# Nanobody designs against a Bacillales LysR family substrate-binding protein

The target was the LysR family transcriptional regulator substrate-binding protein from Bacillales.

Target sequence: MYASIPLYREEYVLVVSEKHELATEDSISVNQLQSLPMIMYPKQFLGRRLLDAHSQQHGIHLNTVVETTTGPSLFRFVKANIGATLQPLPLSRSLDEPDLRIIPINDYPPTREIGIVYRADKYLSYAVQRFIETMVEKLKL

Starting nanobody, numbered sequentially along the chain: QVQLVESGGGLVQAEGSLRLSCLVSGDIFSRATLGWYRQAPGKQREFVARILSDGDTKYADSVRGRFTISKDNSKKTLYLQMGSLQPEDTAVYYCRLFYRGSYWGQGTQVTVSS

Structure prediction before any mutation:
């Protein structure tokens, strides 16, 4: 039996090439995703499943034109202006690439929850308990 | 803090020329998308030209062939060379820096008399 402790949530943003038609928008609405060629992880990835569920909830069909399994490969396609992608804001900011632009979604951005998952039906050593408590103290918002 | 200051506006006769400058403070000039926009009285602000971090340029159809956008990374200055000016080019011209959000200058007036 597993238990979870939520720590914080991250919003997704659109990441595009500087050459992309949306690259100088201050923000977009979620409905503007409907028409965009997208670079995505495969459907078995949790991030992809979250985005597909969000799109279904908002009546949006993402037009996936490339599937790729690694971040470096995904961003290589985005930099080449083959398509856009959706990624968590902190990850997108860490890229620090002058040929990419980060465009917020101003109404219903996809989000993900970051947390701790552990076996609740199993003895936890004191060291593991202190680790969990420390992470909650340092990271939980 | 990023600040943008335009200069070079003024009154000019039709068919004349002006050169606008935009001095940018801060470290992100060379990494940003830079552009010129304009707003005539009672109208929405419209795109004029932009230059990408790699120097690639784009122009509105109404100014193509007459205006030239350029930049000098060492001086952190964006330029707009405006030629063959017409009364319809009369507006307040704004520079814009886009890099994780937009920064705008206060604008400079360009008036083209017939």

All structures and binding outcomes here are computed predictions, with no affinity measurements behind them.

## R100Q and S102K

R100Q with S102K, both in CDR3, likely favored complex formation in the model. Binder Q100 gave up arginine's salt bridge to target D96, but kept its hold on target R93 and added packing on target I102. Binder K102 packed on target D26, where serine had hydrogen bonded. Binder Y99 engaged target D96 more fully, while binder T33 and R96 lost touch with target T24. Removing a positive charge beside target R93 may have helped. This design became the parent.

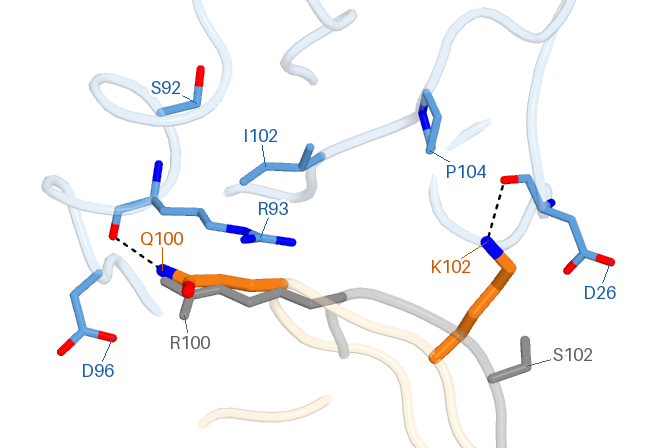
R100Q and S102K near target D26, R93, D96 and I102, with old side chains gray, new ones orange and target residues blue. Only one of the repeated predictions is pictured each time, with dashes for its possible hydrogen bonds; some don't hold up in repeat predictions, and the text doesn't count them.

## D54T and Y99T

On this prediction, D54T with Y99T would make binding much weaker. No reliable pose emerged. In the parent, CDR2's D54 had formed a salt bridge with target K19, and CDR3's Y99 had hydrogen bonded to target D96 and packed on target D96 and E97. Threonine lacks both aspartate's charge and tyrosine's reach, so either loss could have mattered.

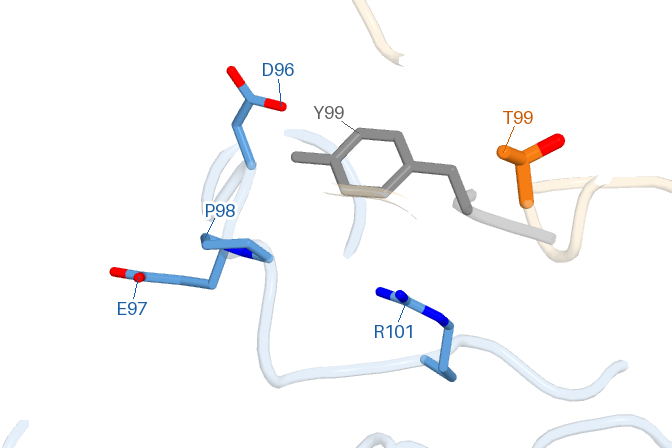
Y99T laid onto the parent's pose, near target D96, E97, P98 and R101.

## T33L and Y99F

The binder with T33L and Y99F was expected to bind far less avidly than the parent, and could not be placed confidently. CDR1's T33 had hydrogen bonded to target E18 and R101. Both replacements removed a hydroxyl, plausibly leaving charged target groups facing side chains unable to bond with them.

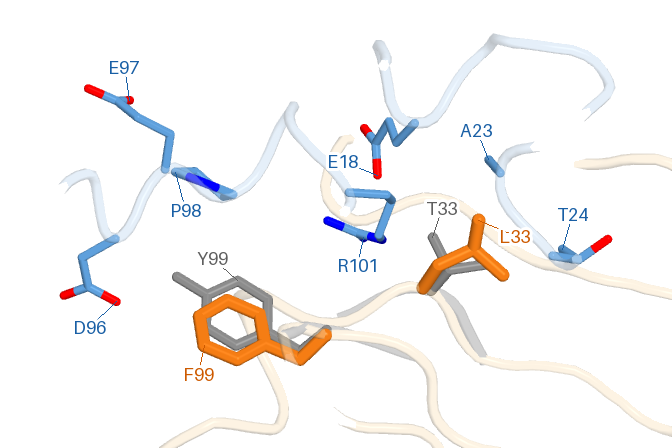
T33L and Y99F near target E18, T24, D96 and R101.

## L52G and Y99R

For L52G with Y99R, the computed call on binding was strongly unfavorable, again without a dependable pose. Glycine removed the CDR2 side chain that had packed on target E18 and K19. Arginine might have suited acidic target D96 and E97, but any such attraction failed to rescue the pair.

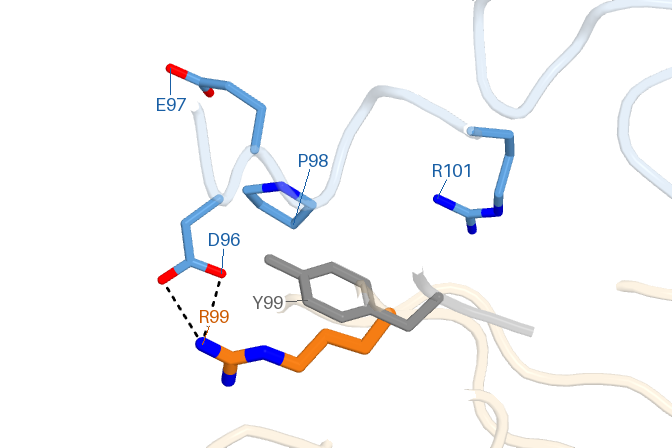
Y99R near target D96, E97, P98 and R101.

## T33Y and D54W

T33Y with D54W likely disfavored complex formation severely, as the model found no convincing arrangement. Large rings replaced the small binder residues that had bonded to target E18, R101 and K19. Crowding and lost polar contacts were both plausible causes.

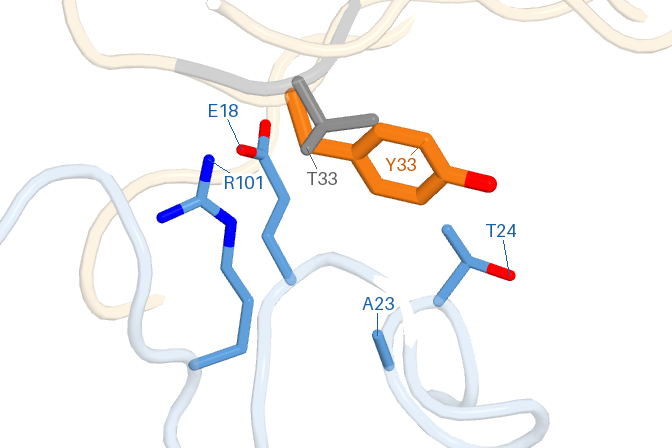
T33Y laid onto the parent's pose, near target E18, A23, T24 and R101.

## F98Y

On this prediction, F98Y alone would make binding weaker. The CDR3 ring still packed on target T24, and its new hydroxyl gained no bond, while binder T33 lost its packing on target E18. The site may have accommodated an unpaired polar group poorly, though the contacts explained little.

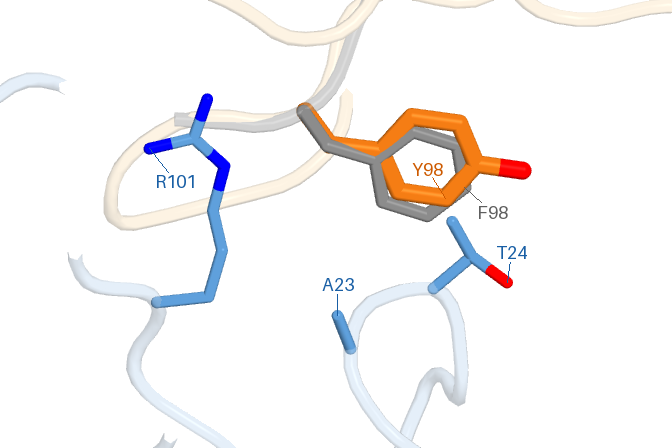
F98Y near target A23, T24 and R101.

## R96K and Y99F

The binder with R96K and Y99F was predicted to bind less avidly than the parent. In CDR3, K96 preserved the salt bridge to target D26, whereas F99 lost tyrosine's hydrogen bonds to target D96 and only grazed that loop. This pointed toward the missing hydroxyl. Because a pose survived here, T33L had probably contributed to the earlier, larger loss with Y99F.

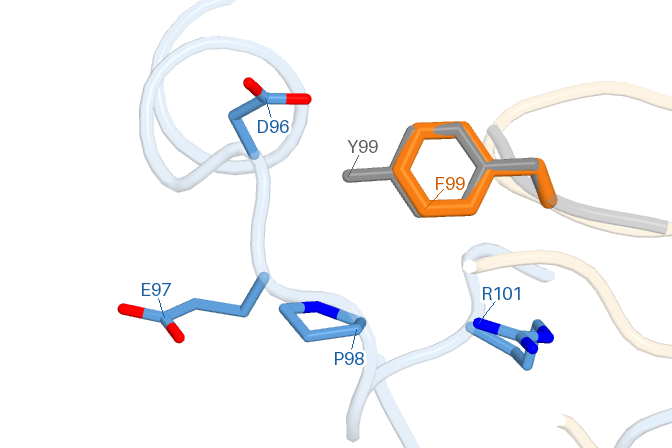
Y99F near target D96, E97, P98 and R101.

## S53H

S53H was assessed alone, and its predicted effect on binding was favorable. This CDR2 histidine kept serine's hydrogen bonds to target E18 and the backbone of target P98, added one to target D99, and packed on all three. Its polar ring apparently filled more space while still satisfying the acidic neighbors. This design became the parent.

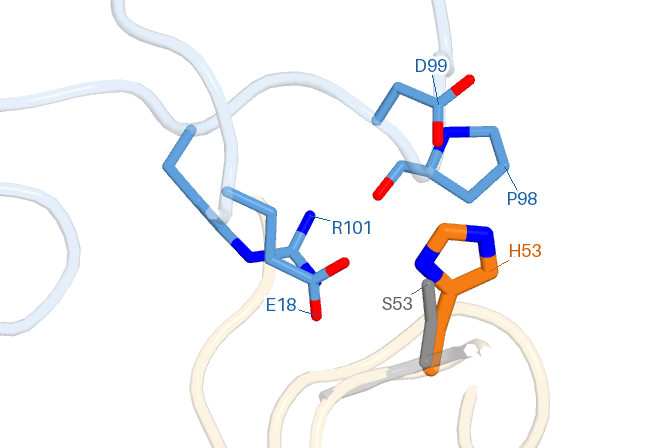
S53H near target E18, P98, D99 and R101.

## D54E and Q100Y

D54E with Q100Y likely left complex formation about unchanged in the model. Binder Y100 packed more broadly, across target S92, R93, D96, L100 and I102, and bonded to the backbone of target E97 instead of R93. Binder E54 lost the salt bridge to target K19 and approached the like-charged target D99, which lost its bond to binder H53. Gains and losses may have canceled, and the parent was retained.

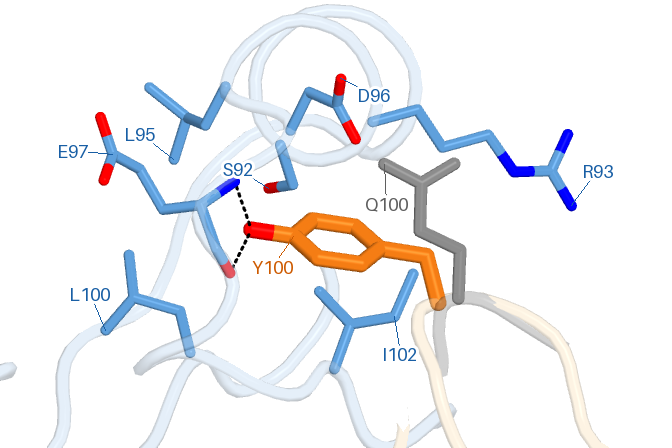
Q100Y near target S92, R93, D96, E97, L100 and I102.

## H53K and Y99Q

On this prediction, H53K with Y99Q would make binding far weaker. Binder K53 traded histidine's network for a salt bridge to target D99, and binder Q99 found no lasting partner. The nanobody shifted, bringing its Y37 and F47 against target T24 while its R31 lost hold of target D96, P98 and R101. Charge pairing apparently could not replace the two rings' contacts.

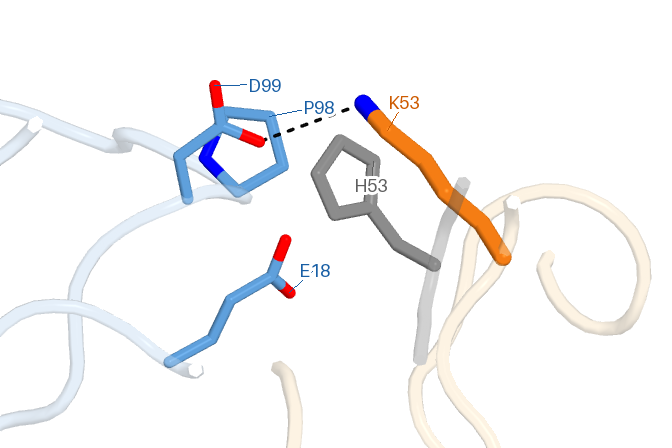
H53K near target E18, P98 and D99.

## A32E and Y99N

The binder with A32E and Y99N was expected to bind much less avidly than the parent, and had no trustworthy pose. CDR1's A32 had only brushed target E18 and R101, so glutamate added bulk and charge near another acid. Asparagine was probably too short to reproduce tyrosine's bonds to target D96 and E97.

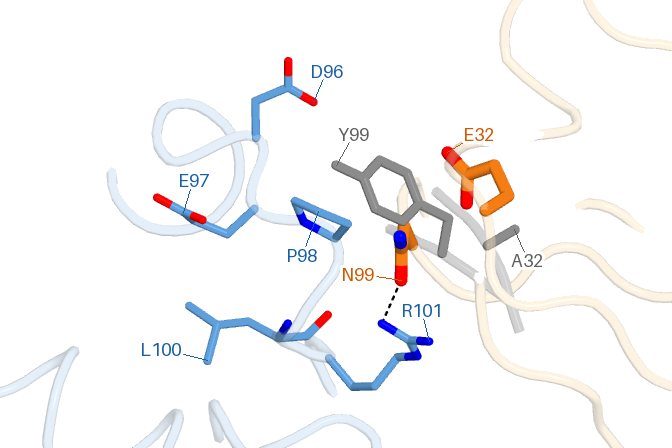
A32E and Y99N near target D96, E97, P98 and R101.

## T33E and D56L

The computed verdict on binding for T33E with D56L was strongly unfavorable, with no settled pose. CDR2's D56 had made no consistent contact in the parent, which made T33E the likelier cause. A longer, negative side chain there could have repelled target E18, despite the nearby target R101.

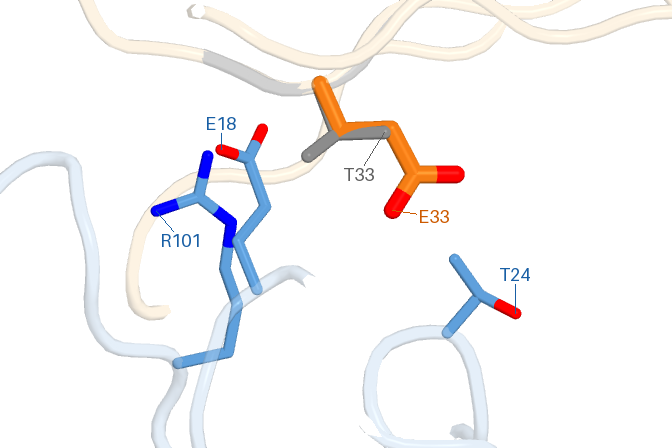
T33E laid onto the parent's pose, near target E18, T24 and R101.

## L52Y and G101D

L52Y with G101D likely favored complex formation in the model. Binder Y52 packed on target E18 and K19, where the parent's leucine had reached only E18. In CDR3, D101 formed a salt bridge with target R93, where glycine had lacked a steady contact. Binder R50 and D56 also gained packing, although binder D54 now lay near the like-charged target E18. Either replacement could have driven the gain, and both entered the new parent.

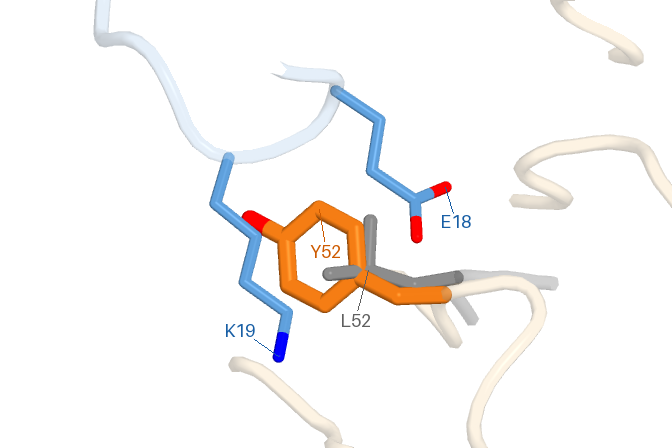
L52Y near target E18 and K19.

## R50L and D54E

On this prediction, R50L with D54E would make binding essentially no different. CDR2's L50 packed on target T24 as arginine had, suggesting that this contact needed no charge. Binder E54 kept both the salt bridge to target K19 and the proximity to target E18. The parent stayed.

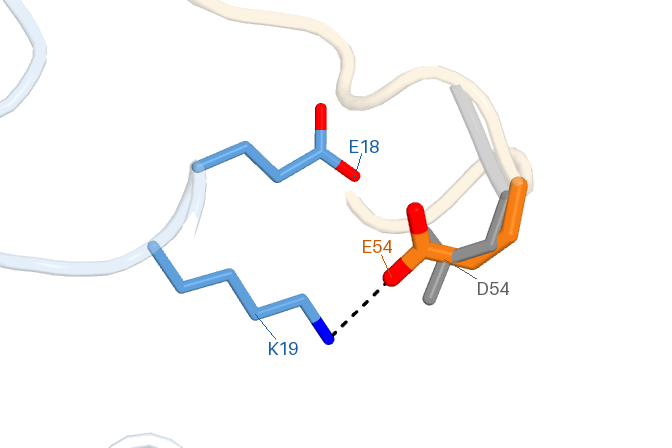
D54E near target E18 and K19.

## R31W and T33E

The binder with R31W and T33E was predicted to bind far less avidly than the parent, and yielded no credible pose. CDR1's R31 had formed a salt bridge with target D96 and packed on target P98. Tryptophan could not supply that charge, but T33E had already accompanied a lost pose, so the cost of R31W remained uncertain.

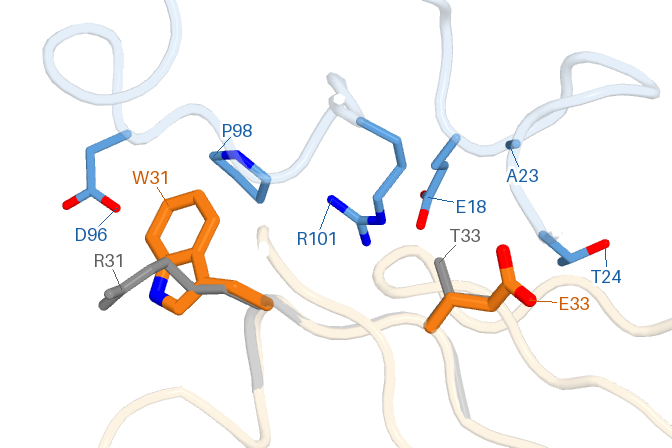
R31W and T33E laid onto the parent's pose, near target E18, D96, P98 and R101.

## The best design

The best design carried L52Y, S53H, R100Q, G101D and S102K. Its predicted binding was far better than that of the starting nanobody, with a confidently modelled interface.

Final sequence: QVQLVESGGGLVQAEGSLRLSCLVSGDIFSRATLGWYRQAPGKQREFVARIYHDGDTKYADSVRGRFTISKDNSKKTLYLQMGSLQPEDTAVYYCRLFYQDKYWGQGTQVTVSS

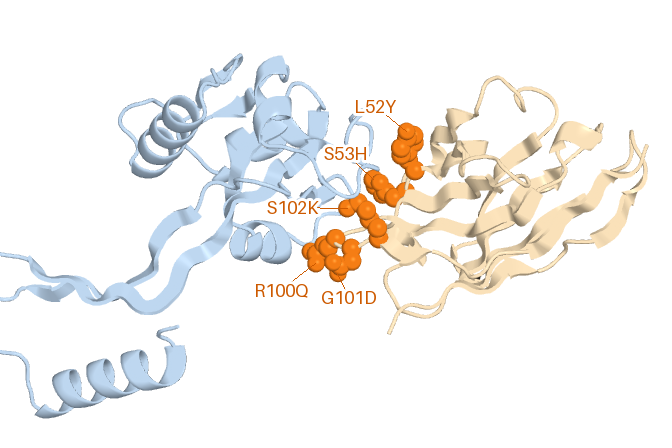
The whole final complex, with the target pale blue, the binder pale orange and side chains differing from the start as orange spheres.

## What the predictions favored for this target

The predictions favored a small hydroxyl side chain at binder 33, between target E18 and R101, and tyrosine at binder 99, against target D96 and E97. Every design replacing either fared worse, though always with a second replacement present. The clearest single results favored histidine at binder 53, linking target E18, P98 and D99, and phenylalanine over tyrosine at binder 98, on target T24.

Around this core, the best design paired positive binder residues 31 and 96 with target D96 and D26, and acidic binder residues 54 and 56 with target K19. Binder Y52 packed on target E18 and K19, binder Q100 and D101 engaged target R93, and binder K102 lay against target E25 and D26. Binder positions 50 and 100 appeared to tolerate variation, as did 54 when it stayed acidic.

The predictions argued against bulk or negative charge at binder 33, losing the tyrosine at binder 99, and giving up an existing hydrogen bond network for charge pairing alone.